Interviewer: What is the target here, and which sequences are on the table?
Target: MSTQDPITGGGTTQPSKLLTVDVQPHPRGIPLMRVLGDVDLATAPVFQRAVQEQVAQRKRFVVDMDGVDFLSSAGLAVLVDLRQQMEDQSLKWAVVAARQTVTRPLEITGLLTVLPIFDTVPAALDAVTG
Starting binder, a nanobody: QVQLQESGGGLVQAGGSLRLSCTYSGQTFDIFYMGWFRQAPGKERETVATINLLLDITQYADAVKGRFTISRDNAKDTVYLEMNSLKPEDTAVYYCASVGLTRGVDSTVNWGQGTQVTVSS

Folding the sequences together gives this model.
Amino acid sequence: MSTQDPITGGGTTQPSKLLTVDVQPHPRGIPLMRVLGDVDLATAPVFQRAVQEQVAQRKRFVVDMDGVDFLSSAGLAVLVDLRQQMEDQSLKWAVVAARQTVTRPLEITGLLTVLPIFDTVPAALDAVTG
Amino acid sequence: QVQLQESGGGLVQAGGSLRLSCTYSGQTFDIFYMGWFRQAPGKERETVATINLLLDITQYADAVKGRFTISRDNAKDTVYLEMNSLKPEDTAVYYCASVGLTRGVDSTVNWGQGTQVTVSS
């Protein structure tokens, strides 16, 4: 180790906040993935694995991110990869995001108009079924 | 903290070519944009070329379109500026910059030290 960054405080590992990913069928029959907590460098692999399990189902689905408290570039990269994968399968999908903790990172990175973002679950479900 | 190191500047005759490199290191996982900027003596710093690292979308100033190309090599954590058909008016200090996300739902800009490009007639 050449030097310690004073901001990182002497090399201690900061534990990531919990990320919980839960997938259940919505009453309308579409899988709904709920993402809760922080999506950062440490937790993005958890988000990635859950997303890949859904992609493997080869079905349309909705990712509800309105419970996300922080969304890093690592988490945004998961969404960009997901977009490509669903396009490759010709399957509809959607992201629910109404809170600025999600919509603001999407806006400043240019993803808000590239990803299928909806502000409510009913709107997202309509988009993937219609 | 992000550290940026430019290289590849120098003196070149008009019509010639140079390739600038910007190697980035440190806490780089939240970088989503990088770009090249230039400042000629007595002028304001201006955008030359940018790349969105999430979407692989590039943009160029009108003055350099068709002559300059921005690219990246993720294996080397490096962004390049290929400069062809150089003109004396391209003479400037060229800066690399990165934009990364912060936890306050905002962004932070980091700048390199700059590398001089001088194009003689």

Designer: The target is an anti-sigma factor antagonist from Pseudonocardiaceae. Proteins of this family help switch on bacterial transcription by tying up an anti-sigma factor. Everything here, structures and binding effects alike, comes from prediction models, not laboratory tests. Numbering simply runs along each chain, not by an antibody scheme.

Interviewer: What does the binding site look like?

Designer: It is a mixed surface. Leu76, Ala77, Val80, Ile108, Leu111 and Val114 offer greasy contacts, Ser73 and Thr109 add polar groups, and Asp38 and Arg104 carry opposite charges. In the starting model, the binder's Phe32 (CDR1), Leu54 and Leu55 (CDR2) and Leu101 (CDR3) cover greasy parts. Its Asn52 hydrogen-bonds to the backbone of Thr109, and its Arg103 forms a salt bridge with Asp38.

Interviewer: Take F32L with L54I, one swap in CDR1 and one in CDR2. Does the pair reduce the binder's affinity for the target?

Designer: Yes, it is predicted to reduce it, so the parent sequence stays. Leu32 gives up Ile108 for Ser73 and Leu76, while Ile54 gives up Ala77 for Ser73. Asp30 also loses its hydrogen bond to the backbone of Ser73. The likely cost is that lost bond plus thinner greasy contact, but the two swaps can't be separated.

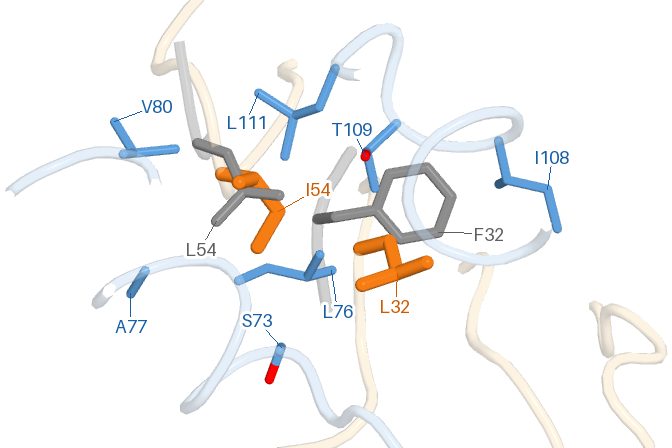
Close-up of F32L and L54I, old side chains gray and new ones orange, near the target's Ser73, Leu76 and Ile108 in blue. The close-ups each come from a single predicted structure, whose polar contacts are dashed; a bond that most other predictions lack is treated as absent in the text.

Interviewer: Next, F32L again, now with L53T and S107E. Would this design help or hurt the interaction with the target?

Designer: Help, by prediction, and all three swaps carry forward. Leu32 keeps Ile108 and Thr109 and adds Ser73. Position 53 has no steady target contact before or after. In CDR3, Ser107 only grazes Ile108, whereas Glu107 forms a salt bridge with the target's Arg104. That pairing of opposite charges may explain the gain, though the bundle doesn't prove it.

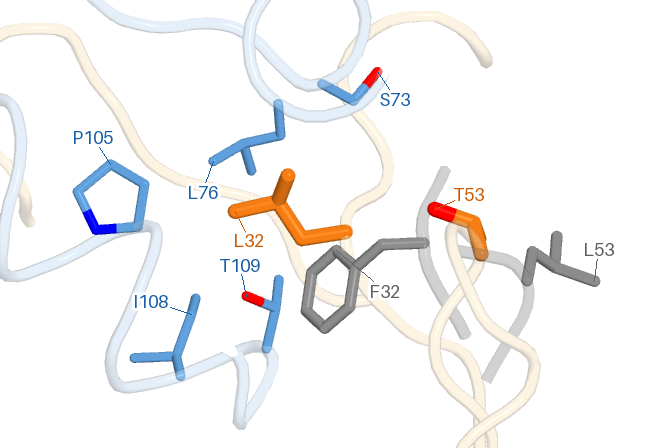
Close-up of F32L and L53T, near the target's Ser73, Ile108 and Thr109.

Interviewer: Now F29L, Y33W and E107G together. Describe the binding consequence.

Designer: Decline, and a large one by prediction; the parent sequence stays. There, Phe29 rests on Leu41 and its backbone hydrogen-bonds to Ser73, Tyr33 touches Ile108, and Glu107 pairs with Arg104. With the swaps, the model finds no arrangement it trusts, so there are no new contacts to read. Glycine cannot keep the charge pairing, which may contribute.

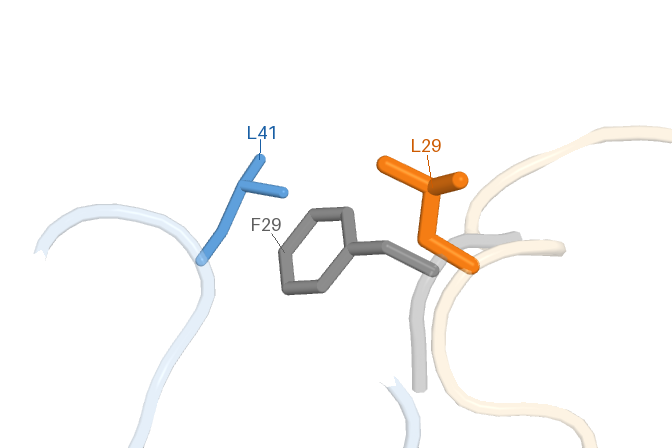
Close-up of F29L, near the target's Leu41.

Interviewer: L32F puts phenylalanine back at position 32, on its own. Describe the change in predicted affinity.

Designer: Predicted affinity holds about steady, so the parent sequence keeps Leu32. Phe32 touches more of the target, adding Ser72, Leu76 and Pro105, while Leu54 loses Thr109. The extra contact brings no predicted gain, and the contacts don't fully say why. It does suggest that F32L wasn't the main source of the earlier improvement.

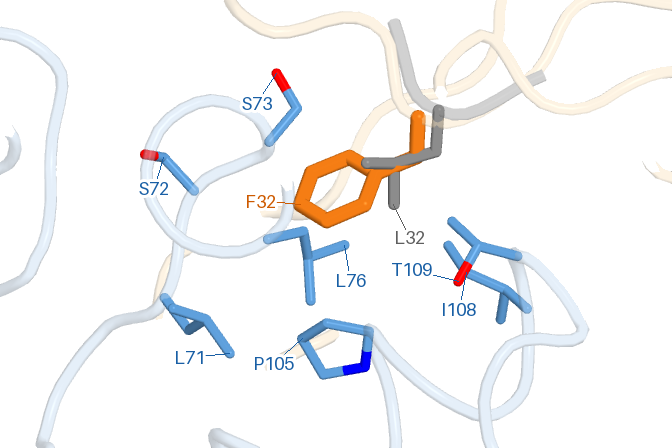
Close-up of L32F, near the target's Ser73, Pro105 and Ile108.

Interviewer: Consider I31D in CDR1 with N52T in CDR2. If the parent sequence acquires both, which direction would binding move?

Designer: Downward, most likely, and by a lot; neither is kept. Asp31 gains a hydrogen bond to Ser73, where Ile31 makes only slight contact. But Thr52 loses the bond that Asn52 makes to the backbone of Thr109, and the whole binder settles into a different pose. Losing that bond may matter, but the pair leaves the blame shared.

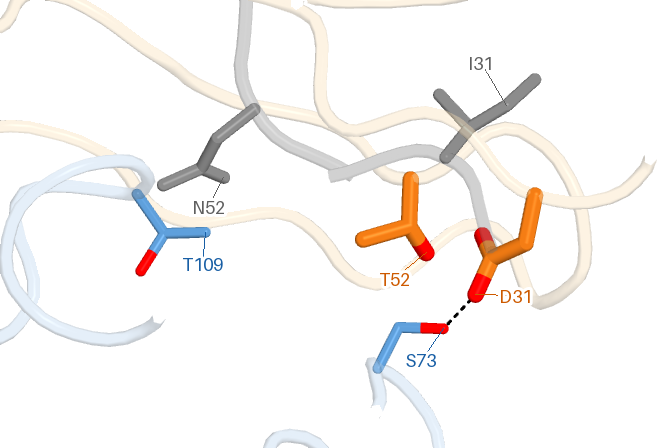
Close-up of I31D and N52T, near the target's Ser73 and Thr109.

Interviewer: Two CDR3 swaps now, R103G and E107D. How's binding affected?

Designer: Negatively, and strongly, according to the model, so the parent sequence stands. Asp107 keeps the salt bridge with Arg104. Gly103 has no side chain to pair with Asp38 or cover Phe70, and is left grazing Asp69 and Phe70. The lost charge pairing is the likelier cause, although the swaps come together.

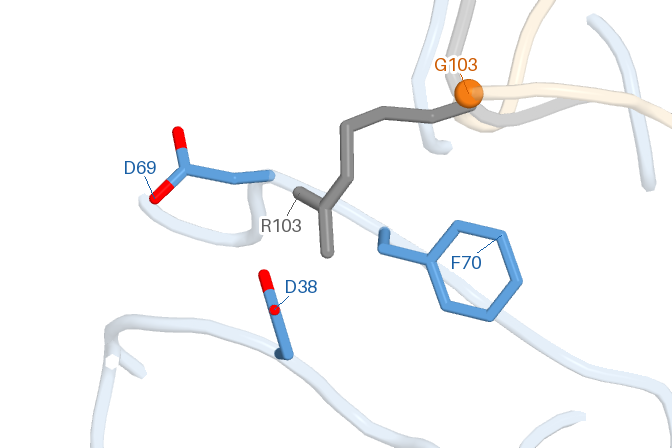
Close-up of R103G, near the target's Asp38, Asp69 and Phe70.

Interviewer: F29L returns, this time with L55V in CDR2. Does this design reduce affinity for the target?

Designer: Yes, the prediction is a reduction, and the parent sequence is unchanged. Leu29 keeps the backbone hydrogen bond to Ser73 but loses Leu41. Val55 still meets Val80 but no longer Leu111, perhaps because valine is smaller than leucine. Either loss could count.

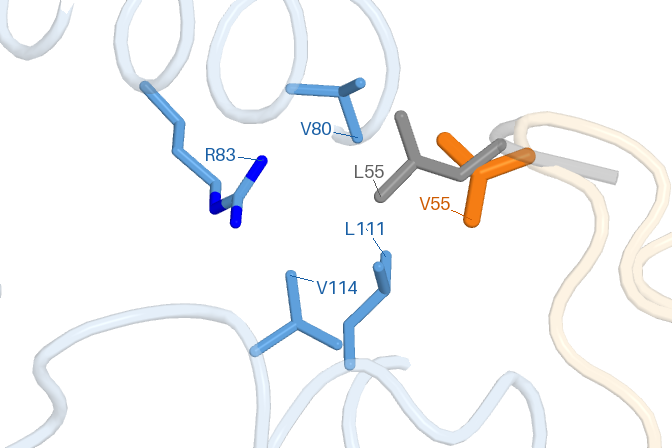
Close-up of L55V, near the target's Val80 and Leu111.

Interviewer: L54I also comes back, paired with G104D in CDR3. Would it help or hurt?

Designer: Help, the model suggests, and both swaps join the parent sequence. Leu54 sits against Leu76, Ala77 and Thr109; Ile54 meets Ser73, Leu76, Val80 and Leu111. Asp104 has no steady target contact. The broader greasy contact of Ile54 is a reasonable explanation, but L54I fared worse in different company, so the credit stays open.

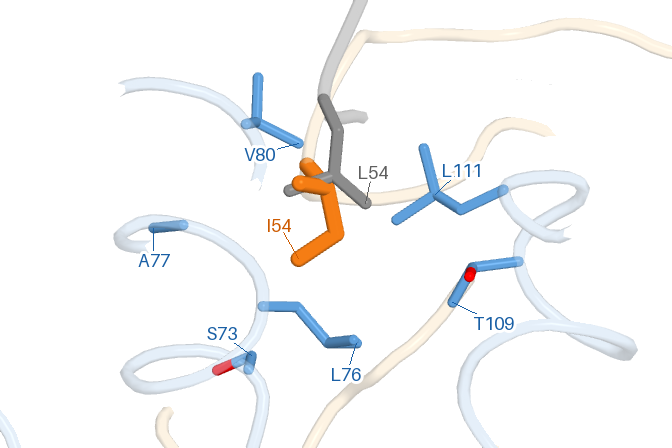
Close-up of L54I, near the target's Ser73, Leu76, Val80 and Leu111.

Interviewer: Three CDR3 swaps: V99I, R103Y and V105G. A verdict on the binding consequence?

Designer: None, or close to it, by prediction; the parent sequence stays. Tyr103 loses the salt bridge but still covers Asp38 and Phe70 and hydrogen-bonds to Asp40. Gly105 drops Gln100, Thr101 and Arg104. Position 99 has no steady contact either way. Asp30 gains hydrogen bonds to Ser73 as Phe29 loses its own, so gains and losses may roughly cancel.

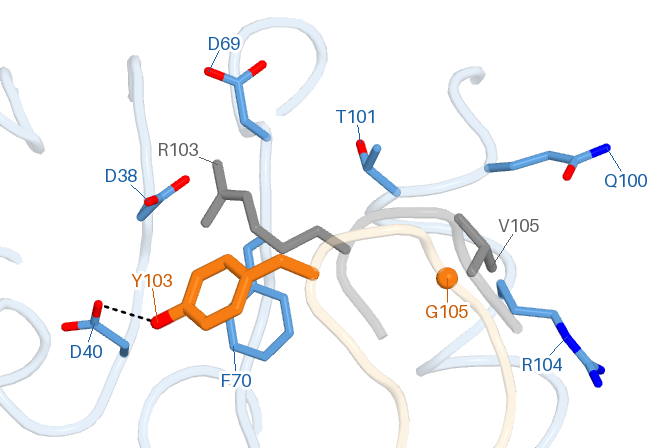
Close-up of R103Y and V105G, near the target's Asp38, Asp40, Phe70 and Arg104.

Interviewer: L55I is a single swap in CDR2. Describe the change in predicted affinity.

Designer: Predicted affinity rises, and Ile55 carries forward. This swap stands alone, so the credit is its own. Yet Ile55 touches the same residues as Leu55, Val80 and Leu111, so the contact list doesn't explain the gain. The branched side chain may simply fit better there.

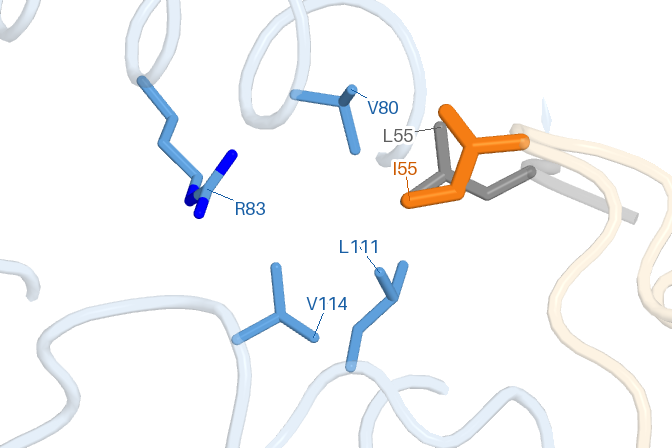
Close-up of L55I, near the target's Val80 and Leu111.

Interviewer: Suppose the parent sequence acquires L32R and N52L. Which direction would binding move?

Designer: Downward, most likely, and far; both are dropped. Arg32 reaches the backbone of Leu71 with a hydrogen bond and keeps Pro105, Ile108 and Thr109. Leu52 still touches Thr109 but cannot make Asn52's hydrogen bond to its backbone. The pose shifts too. As with N52T, that bond disappears in a poor design, again with a second swap present.

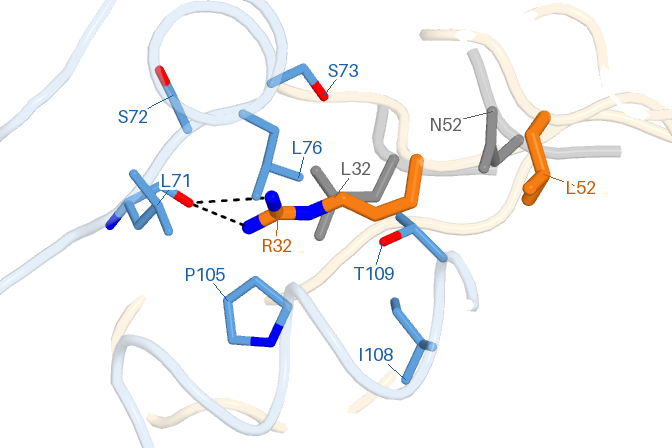
Close-up of L32R and N52L, near the target's Leu71, Ile108 and Thr109.

Interviewer: D30S, L101E and D106G come as a trio. How's binding affected?

Designer: Negatively, with a large predicted drop, so the parent sequence remains. Leu101 covers Arg104, Pro105 and Ile108; Glu101 leaves all three for Phe70. Positions 30 and 106 show no steady contact before or after. The pose shifts, and Val105 loses Gln100 and Arg104. A charged group is probably a poor replacement for Leu101's greasy contact.

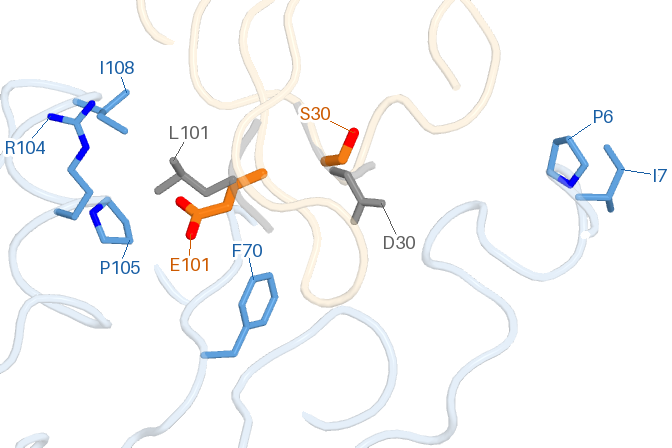
Close-up of L101E and D30S, near the target's Phe70, Arg104, Pro105 and Ile108.

Interviewer: Y33W is tested alone in CDR1. Does it reduce the binder's affinity?

Designer: Yes, the model expects it to, and Tyr33 stays. Both side chains rest on Ile108, so the listed contacts don't account for the decline. Tryptophan's extra bulk may be unwelcome there.

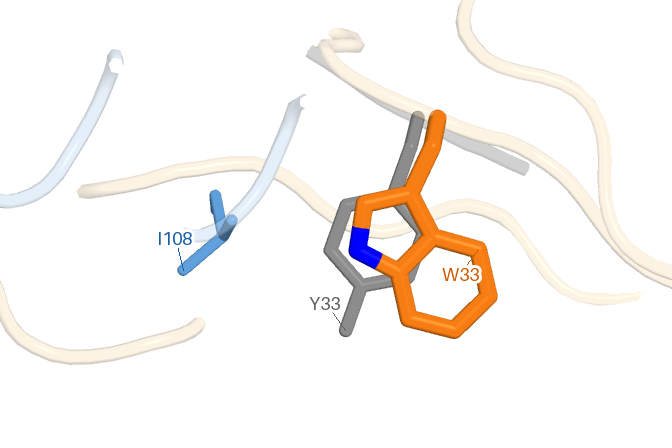
Close-up of Y33W, near the target's Ile108.

Interviewer: Q27T, I57T and R103N span all three loops. Would they help or hurt?

Designer: Hurt, and badly, by prediction; the parent sequence holds. Thr57 loses Ile57's contact with Leu111. Asn103 still touches Phe70 but, being uncharged, cannot form the salt bridge with Asp38. Position 27 has no steady contact either way. Both losses are plausible causes, and the bundle can't rank them.

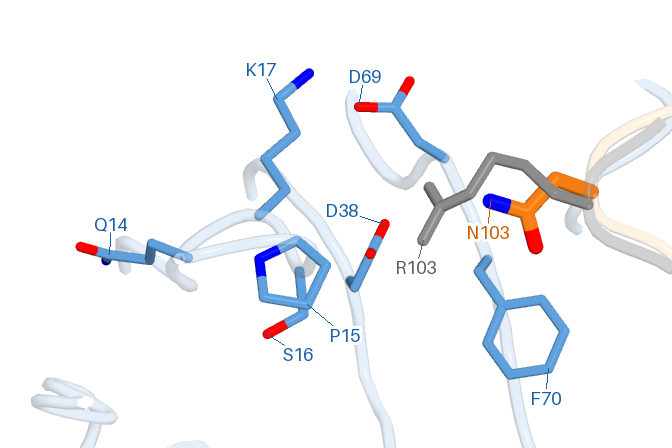
Close-up of R103N, near the target's Asp38, Asp69 and Phe70.

Interviewer: F29T in CDR1 goes with I57W in CDR2. A verdict on the consequence?

Designer: None, roughly, in the model's estimate, so neither is adopted. Thr29 loses the backbone hydrogen bond to Ser73. Trp57 trades Leu111 for Gly110 and Val114. The large aromatic ring may offset the loss at position 29, but the pair can't show that.

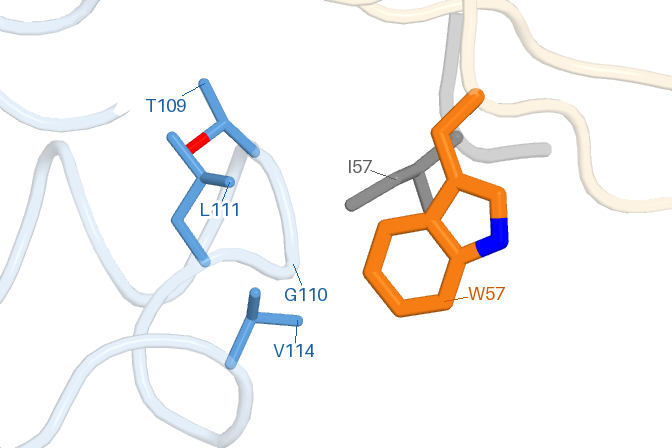
Close-up of I57W, near the target's Gly110, Leu111 and Val114.

Interviewer: L101Y, T102V and R103N are neighbors in CDR3. Describe the change in predicted affinity.

Designer: Predicted affinity falls a long way, and the parent sequence stays. It has Leu101 on Arg104, Pro105 and Ile108, Thr102 brushing Phe70, and Arg103 paired with Asp38. The model offers no reliable pose for the new trio, so its contacts can't be read. Losing Arg103's charge is one likely factor.

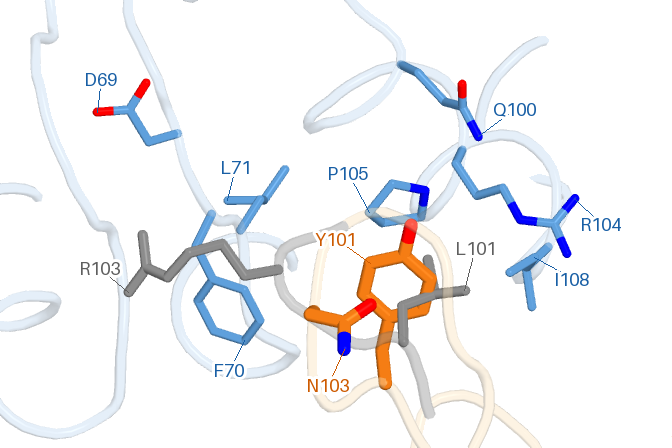
Close-up of L101Y and R103N, near the target's Phe70, Arg104, Pro105 and Ile108.

Interviewer: Y33A in CDR1 is joined by V109Y in CDR3. If the parent sequence takes both, which direction would binding move?

Designer: Upward, most likely, and both carry forward. Ala33 only skims Ile108, and position 109 has no steady target contact before or after. The gains lie elsewhere: Ile57 adds Gly110 and Val114, and Gln59 hydrogen-bonds to the backbone of Ile108, while Phe29 loses its bond to Ser73. A smaller residue at 33 may allow closer contact nearby, but V109Y could share the credit.

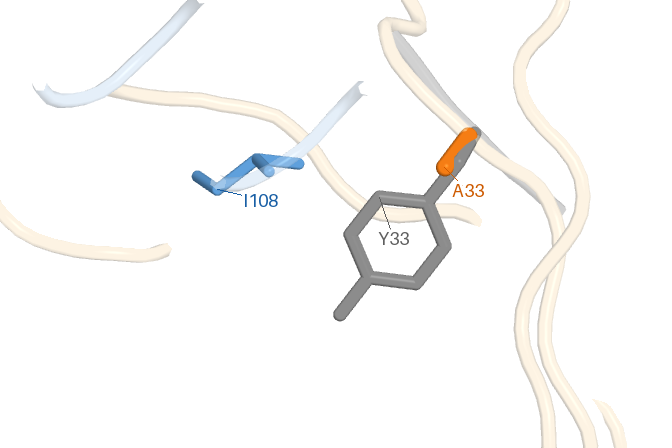
Close-up of Y33A, near the target's Ile108.

Interviewer: And D30Y in CDR1 with T50A in CDR2: how's binding affected?

Designer: Negatively, by a large predicted margin, so both are rejected. In the parent sequence, Asp30 touches Ser72 and Ser73 and hydrogen-bonds to Ser73's side chain and backbone. Tyr30 sits on Phe70 instead, losing all of that. Ala50 loses a slight contact with Ile108, and Gln59 loses its bond to Ile108's backbone. The missing polar contacts probably matter, though the swaps share the blame.

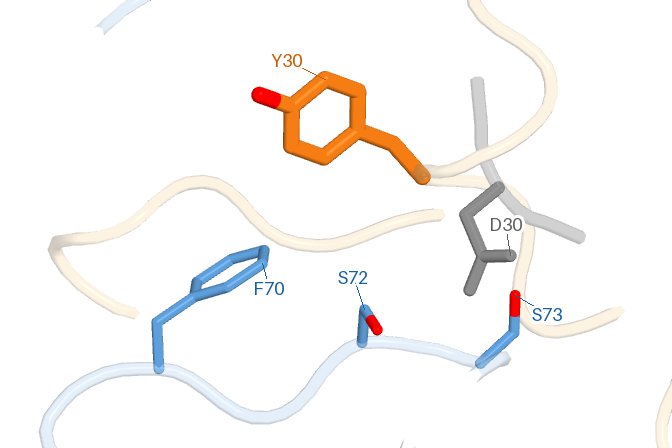
Close-up of D30Y, near the target's Phe70, Ser72 and Ser73.

Interviewer: So which design is the overall best?

Designer: The parent sequence as it stands after Y33A and V109Y. It is predicted to bind far better than the start, through a confidently modelled interface, though real binding remains unknown.
Best design: QVQLQESGGGLVQAGGSLRLSCTYSGQTFDILAMGWFRQAPGKERETVATINTIIDITQYADAVKGRFTISRDNAKDTVYLEMNSLKPEDTAVYYCASVGLTRDVDETYNWGQGTQVTVSS

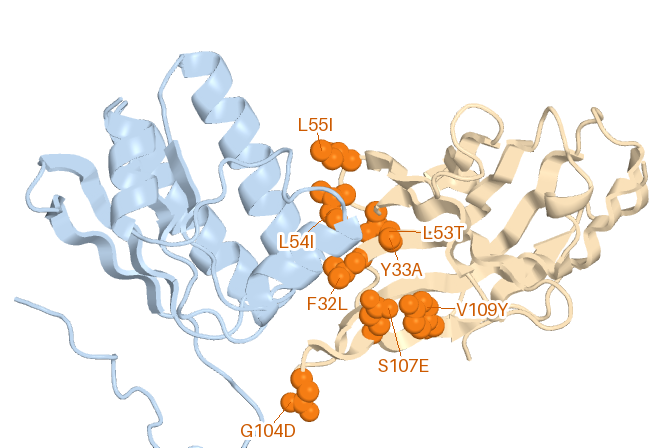
The whole complex, target pale blue and binder pale orange, with side chains that differ from the start shown as orange spheres.

Interviewer: What, then, does this target want from a binder?

Designer: The predictions favor a greasy core with polar and charged contacts around it. In CDR2, isoleucine suits position 55, the best-isolated lesson, and position 54 in the final setting, covering Leu76, Val80 and Leu111. Position 57 wants a greasy side chain; tryptophan looks tolerable, threonine doubtful. Keep Asn52 for the backbone of Thr109, since both replacements coincide with large losses.

In CDR1, leucine and phenylalanine look equivalent at 32. Asp30 suits Ser73, while position 33 disfavors tryptophan and seems to accept alanine.

In CDR3, keep Leu101 against Pro105 and Ile108, and an acid at 107 for Arg104. Arg103 is the safest partner for Asp38: glycine and asparagine appear only in poor designs, though tyrosine holds level in one bundle. Avoid giving up those charge pairs, or putting a charge in place of Leu101. Most of these lessons come from combined swaps, so they are leanings to test one at a time.